# Side-chain chemistry in a minibinder for a DUF4258 protein

Target, a DUF4258 domain-containing protein from a Bacillota bacterium: MISEAFIRTCAKHDRLVLSKHALHKMSKEGITYEQVREAIVSGGVMETQHFGKDTKVLFQQGGDRGPEFYVVVAACDPPDVVTVCRVWEDVWALSGQTLKRR

Starting design, an 86-residue minibinder: NLGRILTKDEIDDFIVEAVMYSRKKDKSLTHVKMARILNAINELVKKRGANNMKSIAEAKIEVFKKFGASVPILEEFIKQYVKENN

In silico complex, binder last:
């Protein structure tokens, strides 16, 4: 089973796959690879999604002023960055320091 | 028309497709290296105000040289891209 800790370690060592869709989102939103990497290495987990055998982990961007984006990572080896999303306040709300779906 | 002004969405599509095409031609490019190249191209495009296929292609060539990566035959990519999107 691919753990959160495994995913963070892979990101720390630049062992990631990035999908074409994620690259499009990064270009469109002005989000750099280094920002994506940091969110995975140090960001809080907002949600773990299970679709049968497939698991995706959502990592929020860290920061003093609250998260502006989150990264969706498929739990595989190497981990696959599926997409990057801006935080929409009508979908997500802060509960303490962690985003929760409304 | 290589001088046609592109929309933001067209620019994003063109840059991502150009980087993906380069990976098809050079499998030694890792996903992470491609992502870093993509970011560098975006920065240079923004700095120069590049808004057409020619100026964006020039930025791509310059960035690939800086990263020491294989410089693909860009004219071939543009010809293929234009054909597929006409």
């Amino acid at each position: 089973m691919i753990s959160e800790a495994f995913i963070r370690t892979c990101a720390k060592h630049d062992r990631l796959v990035l999908s074409k869709h994620a690259l499009h989102k990064m270009s469109k939103e002005g989000i750099t690879y280094e920002q994506v990497r940091e969110a995975i290495v140090s960001g809080g987990v907002m949600e773990t999604q299970h679709f049968g055998k497939d698991t995706k982990v959502l990592f929020q961007q860290g920061g003093d002023r609250g998260p502006e984006f989150y990264v969706v990572v498929a739990a595989c080896d190497p981990p696959d960055v599926v997409t990057v999303c801006r935080v929409w306040e009508d979908v997500w709300a802060l509960s303490g320091q962690t985003l929760k779906r409304r | 028309n290589l001088g046609r002004i592109l929309t933001k969405d067209e620019i994003d599509d063109f840059i991502v497709e150009a980087v993906m095409y380069s990976r098809k031609k050079d499998k030694s490019l890792t996903h992470v290296k491609m992502a870093r190249i993509l970011n560098a191209i975006n920065e240079l495009v923004k700095k120069r105000g590049a808004n057409n296929m020619k100026s964006i292609a020039e930025a791509k060539i310059e960035v690939f040289k800086k990263f020491g990566a294989s410089v693909p035959i860009l004219e071939e990519f543009i010809k293929q891209y234009v054909k597929e999107n006409n």

The site includes a helical face of the target running from Lys20 to Lys28, helical Tyr33 and Glu34, and loop residues including Asp14, Val17, Leu18 and Thr32. Binder helix 1 lies along the helical face, while helix 2 also reaches the loops and Tyr33.

Every structure and binding effect here is a computer prediction, not a measurement. Each variant mutates the binder and is compared with the working design, the highest-ranking sequence up to that point.

## 1. Asp13Ser/Arg36Phe

What follows from Asp13Ser in helix 1 and Arg36Phe in helix 2?

Result: The variant ranks far lower, with no reliable binding pose. Asp13 only grazes target His24, but Arg36 forms salt bridges with target Asp14 and Glu34 and rests against Tyr33. Phenylalanine cannot pair with those acids, making it the likelier cause, though neither mutation is tested alone.

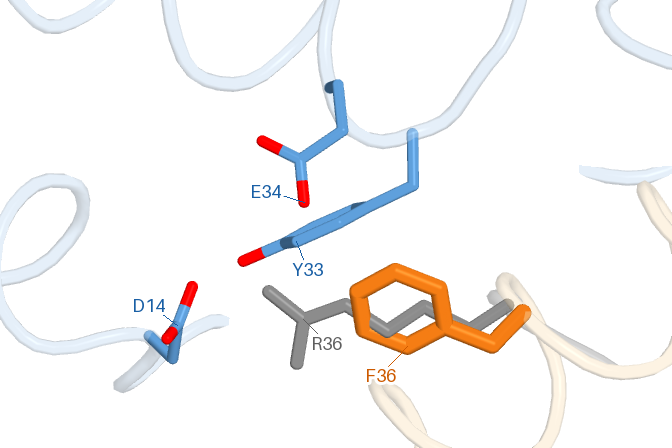
Arg36Phe beside target Asp14, Tyr33 and Glu34, with the old side chain gray, the new one orange and target residues blue. These views use one predicted model apiece and draw its polar contacts as dashes; the text counts only contacts that most of the models share.

## 2. Val16Thr/Ala35Leu

How does the binder fare with Val16Thr in helix 1 and Ala35Leu in helix 2?

Result: Predicted binding is greatly reduced, and the pose is uncertain. Val16 normally sits against target Leu23 and His24, and Ala35 against target Leu18 and Tyr33. Threonine brings a hydroxyl into the first contact, while leucine may overfill the second.

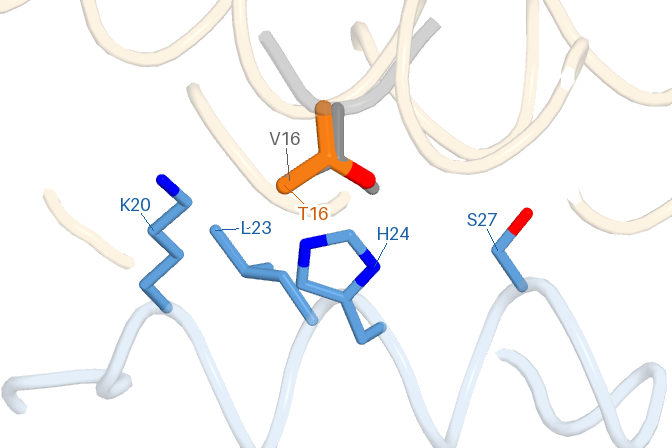
Val16Thr, overlaid on the earlier pose, near target Lys20, Leu23, His24 and Ser27.

## 3. Val16Asp/Asn42Thr

What happens when Val16Asp is paired with Asn42Thr in helix 2?

Result: This pair ranks much lower, and no dependable complex emerges. Aspartate puts a charge where valine meets target Leu23, and shielding a charge from water is costly. Shorter threonine may also miss the hydrogen bond Asn42 makes to target Ser27.

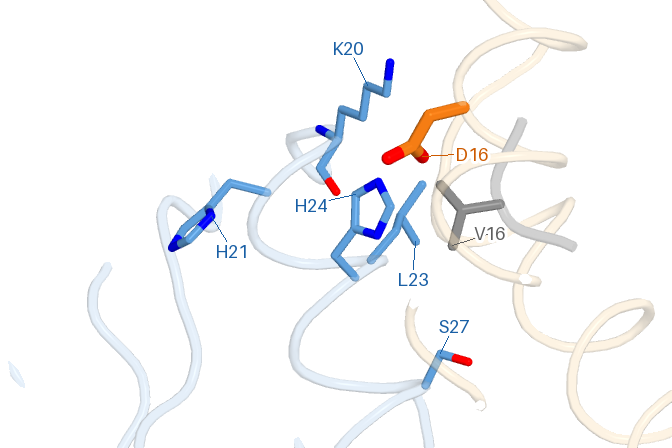
Val16Asp, overlaid on the earlier pose, near target Lys20, Leu23, His24 and Ser27.

## 4. Asp13Glu/Asn42Pro

What is the effect of Asp13Glu with Asn42Pro?

Result: The variant is predicted to bind far more weakly and cannot be placed with confidence. Glutamate keeps the charge at a position that hardly meets the target. Proline is the stronger suspect, since it cannot reproduce the Asn42 bond to target Ser27 and tends to disrupt helices.

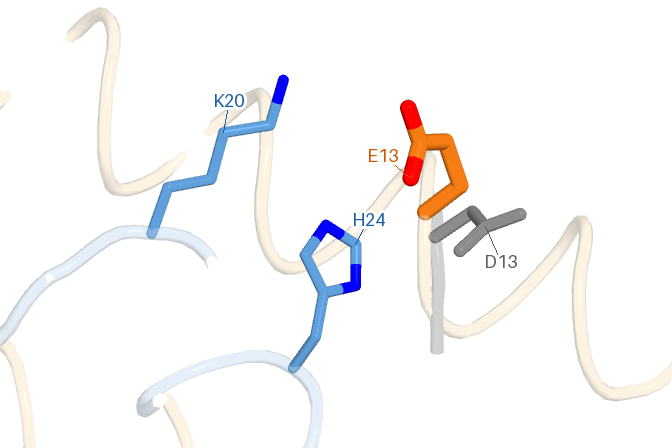
Asp13Glu near target Lys20 and His24.

## 5. Lys54Glu/Glu58Lys

What does exchanging two charges in helix 3, Lys54Glu/Glu58Lys, do?

Result: Predicted binding is improved, and this becomes the working design. Neither position makes a lasting target contact before or after, although binder Met34 now meets target Leu23. The residues lie about a helical turn apart and might influence the binder's own fold, but their contacts do not explain the gain.

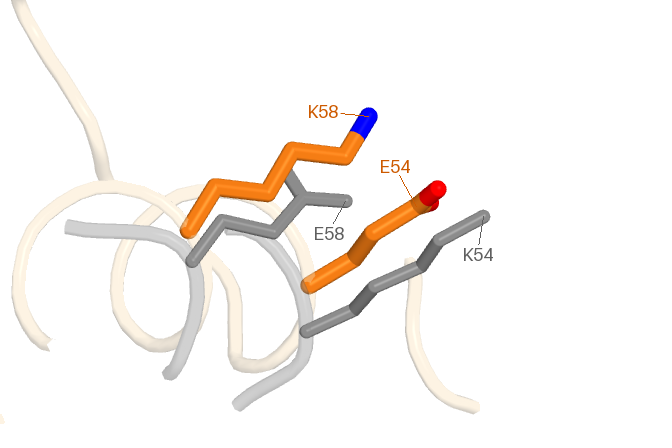
Lys54Glu/Glu58Lys, with no target residue close enough to be drawn.

## 6. Arg36His/Asn39Gln

How do Arg36His and Asn39Gln, both in helix 2, affect the ranking?

Result: The variant ranks lower. Gln39 preserves asparagine's contact with target Thr32 and its hydrogen bond to the Tyr33 backbone. His36, shorter than arginine and mostly neutral, loses the salt bridges to target Asp14 and Glu34, which probably matters more. Other contacts shift too, with binder Met34 leaving target Leu23.

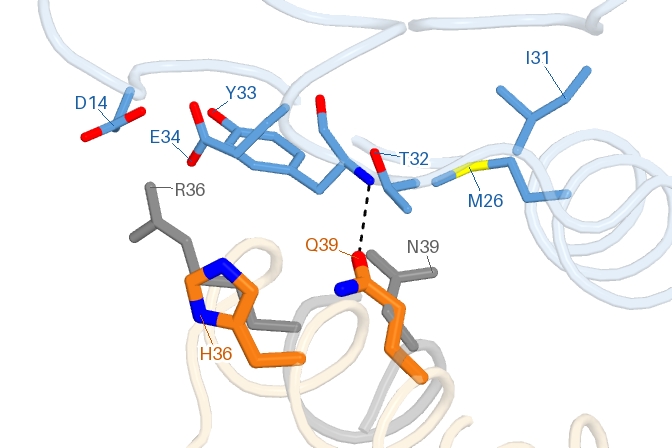
Arg36His/Asn39Gln near target Asp14, Thr32, Tyr33 and Glu34.

## 7. Asp12His/Val16Ser

What comes of Asp12His and Val16Ser together in helix 1?

Result: Predicted binding is sharply reduced. His12 retains aspartate's hydrogen bond to target Ser27 and also reaches its backbone and Lys28, while binder Lys8 loses its bond to that backbone. Ser16 still touches target Leu23 and His24, but with less nonpolar surface than valine. That may outweigh the added contacts, consistent with the other polar replacements of Val16.

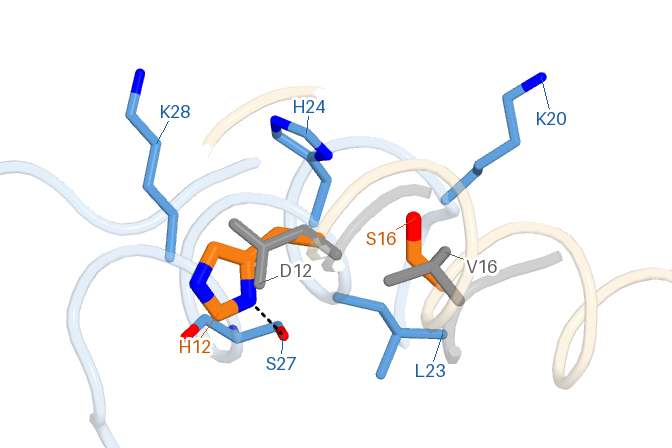
Asp12His/Val16Ser near target Leu23, His24, Ser27 and Lys28.

## 8. Asp12Leu/Glu17Gln

How does removing two acids from helix 1, through Asp12Leu/Glu17Gln, play out?

Result: The binder is predicted to bind more weakly. Leu12 lies against target His24, Ser27 and Lys28 but cannot make aspartate's hydrogen bond to Ser27. Neutral Gln17 gives up the salt bridge to target Lys20. Both changes plausibly suit this lysine-bearing face less well.

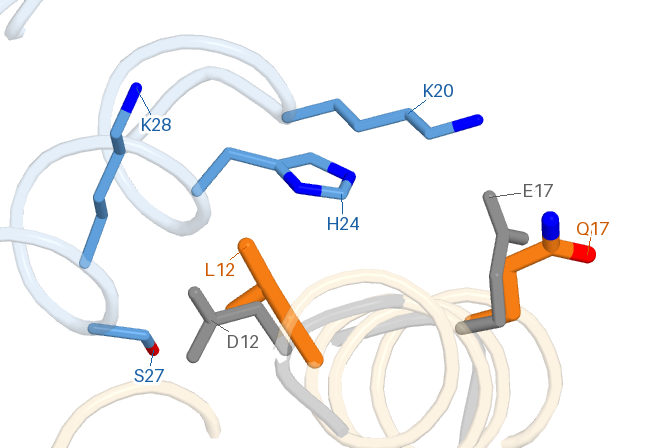
Asp12Leu/Glu17Gln near target Lys20, His24, Ser27 and Lys28.

## 9. Lys8His/Asn42Ala

What is the outcome of Lys8His in helix 1 with Asn42Ala in helix 2?

Result: It ranks far below the working design. Lys8 donates a hydrogen bond to the backbone of target Ser27, whereas His8 makes no sustained contact. Ala42 loses asparagine's bond to the same serine and scarcely reaches it. Loosening both helices at one spot may explain the large drop.

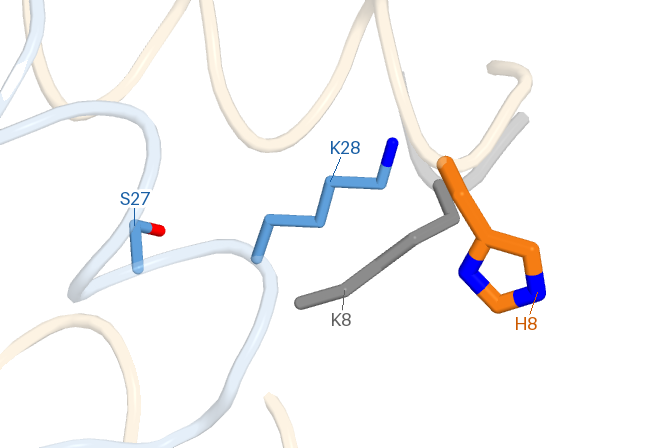
Lys8His near target Ser27 and Lys28.

## 10. Asn39Ser/Asn42Val

What happens when two helix 2 asparagines change, as Asn39Ser/Asn42Val?

Result: The variant is predicted to bind more tightly, and both mutations join the working design. Ser39 keeps the contact with target Thr32 and the bond to the Tyr33 backbone. Val42 trades a hydrogen bond to target Ser27 for close packing, so that bond appears dispensable. Binder Asp12 now reaches target Lys28 and binder Leu38 reaches Met26, although binder Arg36 sits near the like-charged target Arg37. A snugger fit may explain the gain, which cannot be assigned to either mutation alone.

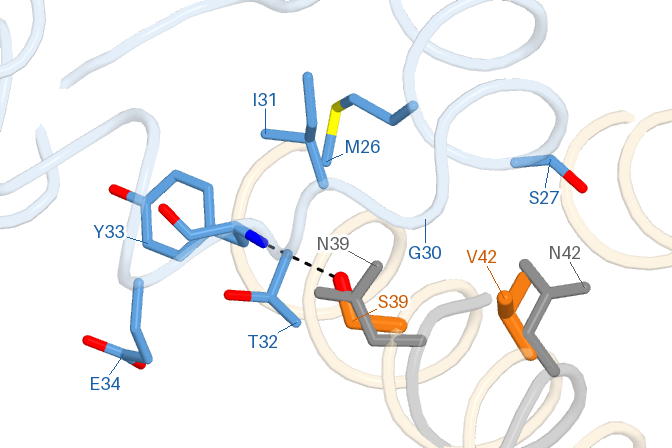
Asn39Ser/Asn42Val near target Met26, Ser27, Thr32 and Tyr33.

## 11. Val32Trp/Leu38Phe

How does helix 2 respond to the aromatic pair Val32Trp/Leu38Phe?

Result: Predicted binding is greatly reduced. Trp32 keeps valine's contact with target Asp14 but loses Tyr33. Phe38 touches target Leu23 and Met26, as leucine does, and adds Ser27. Binder His31 loses its bond to the target Leu18 backbone, suggesting that the extra bulk shifts the helix.

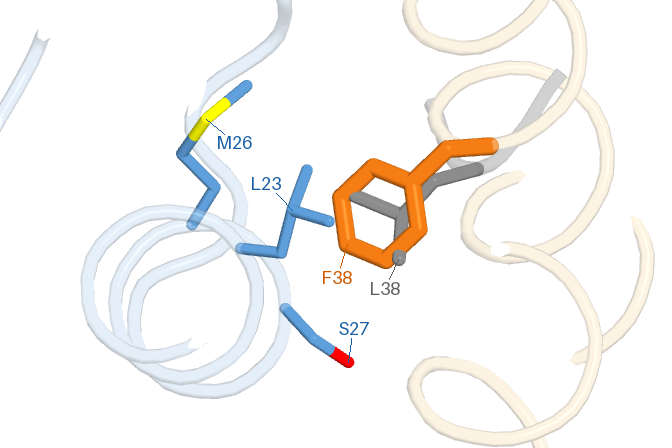
Leu38Phe near target Leu23, Met26 and Ser27.

## 12. Glu17Gln/His31Phe

What does Glu17Gln do in combination with His31Phe in helix 2?

Result: The ranking falls steeply, and no trustworthy pose is found. His31 normally leans on target Val17 and hydrogen-bonds to the Leu18 backbone, a bond phenylalanine's ring cannot make. Glutamine also removes the charge that pairs with target Lys20, so two separate anchors are probably weakened at once.

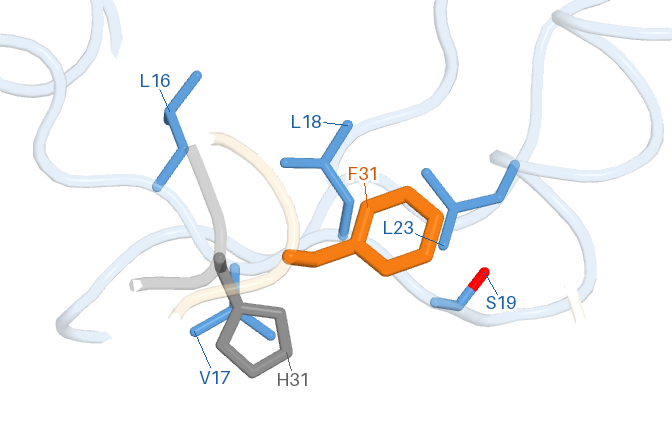
His31Phe, overlaid on the earlier pose, near target Leu16, Val17 and Leu18.

## 13. Asp12Val/Val32Ile

Where do Asp12Val and Val32Ile leave the design?

Result: It ranks much lower. Val12 contacts target His24, Ser27 and Lys28 but lacks aspartate's hydrogen bond. Ile32 keeps target Asp14 and Tyr33 and adds Leu16. As with Trp32, binder His31 loses its bond to the target Leu18 backbone, hinting that even a little more bulk here displaces it.

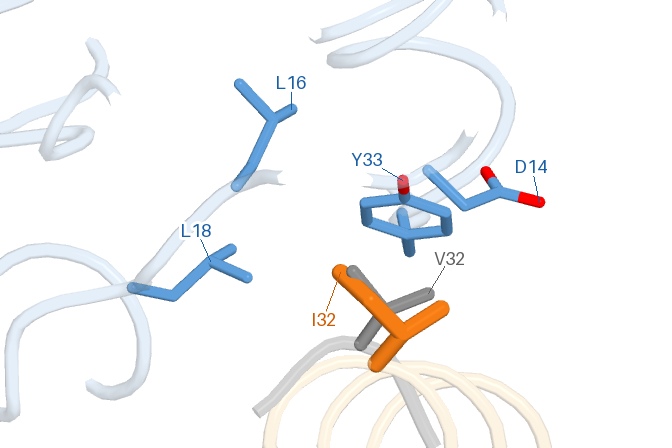
Val32Ile near target Asp14, Leu16, Leu18 and Tyr33.

## 14. Arg36Glu/Val42Phe

What is predicted for Arg36Glu with Val42Phe?

Result: Predicted binding is far weaker, with the binder's placement unresolved. Glutamate could in principle pair with target Arg37, but it replaces the salt bridges to target Asp14 and Glu34 with likely repulsion. Phenylalanine may also crowd target Ser27, where valine fits.

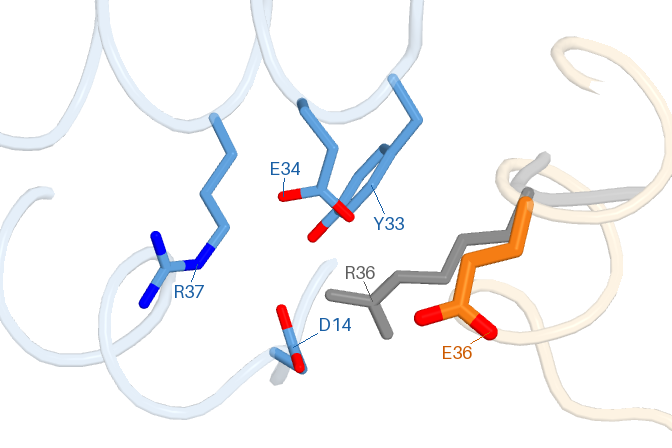
Arg36Glu, overlaid on the earlier pose, near target Asp14, Tyr33, Glu34 and Arg37.

## 15. Glu17Phe/Leu38Met

How do Glu17Phe and Leu38Met compare with the working design?

Result: This variant ranks lower. Met38 retains leucine's contacts with target Leu23 and Met26. Phe17 loses the salt bridge to target Lys20 and finds no stable partner, making it the more probable cause. Binder Asp13 gains a hydrogen bond to target His24, while binder Glu43 leaves target Thr32.

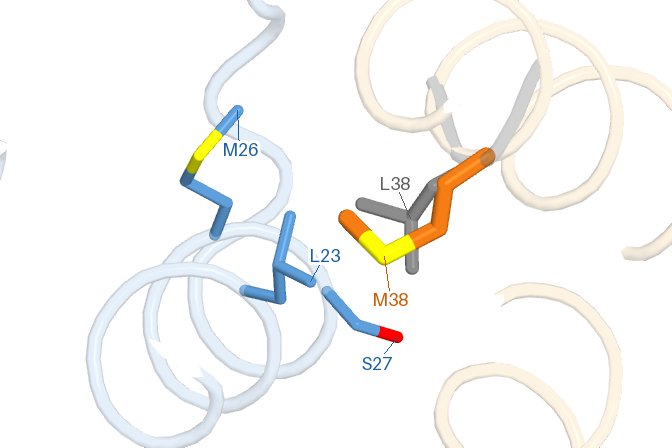
Leu38Met near target Leu23, Met26 and Ser27.

## 16. His31Trp/Val42Arg

What follows from His31Trp and Val42Arg in helix 2?

Result: Predicted binding is reduced. Trp31 covers target Val17 and Leu18 but loses histidine's backbone hydrogen bond. Arg42 adds bonds to the side chain and backbone of target Ser27, while binder Lys8 loses its hold on target Ser27 and Lys28. The arginine may simply displace an existing partner.

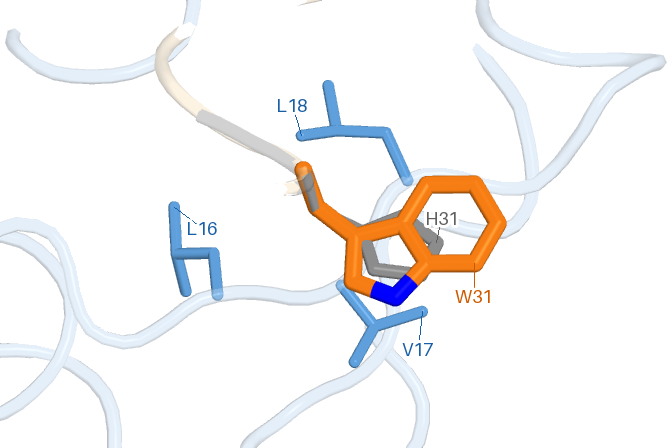
His31Trp near target Leu16, Val17 and Leu18.

## The final design and what the target wants

The best design is variant 10, carrying Asn39Ser/Asn42Val/Lys54Glu/Glu58Lys. It ranks far higher than the start, and its interface is predicted with confidence.

Final sequence: NLGRILTKDEIDDFIVEAVMYSRKKDKSLTHVKMARILSAIVELVKKRGANNMESIAKAKIEVFKKFGASVPILEEFIKQYVKENN

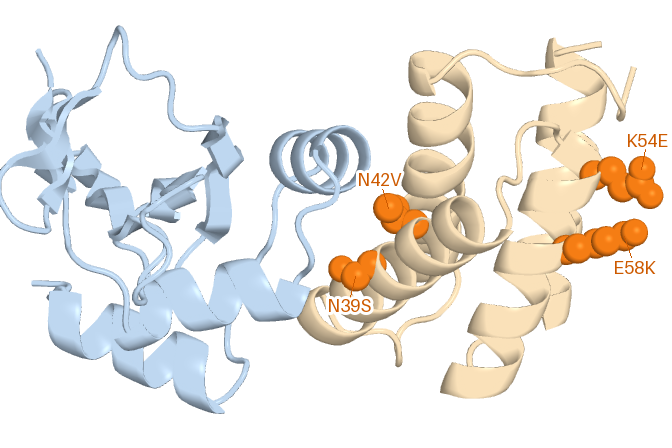
The final complex, with the target pale blue, the binder pale orange and the Asn39Ser/Asn42Val/Lys54Glu/Glu58Lys side chains as orange spheres.

Because mutations come in pairs, preferences at single positions are inferences. The predictions favor matched charges, with binder Arg36 at target Asp14 and Glu34, and binder Glu17 at target Lys20. They also favor well-placed hydrogen bonds, from binder Lys8 and Asp12 to target Ser27, binder His31 to the target Leu18 backbone, and binder Ser39 to the target Tyr33 backbone.

Elsewhere, modestly sized nonpolar side chains are favored: binder Val16, Met34 and Leu38 around target Leu23, binder Val32 and Ala35 against target Tyr33, and binder Val42 against target Ser27. The predictions argue against polar residues at binder position 16, extra bulk at 32 or 35, proline at 42, and trading a salt bridge or hydrogen bond at 12, 17, 31 or 36 for a larger nonpolar surface.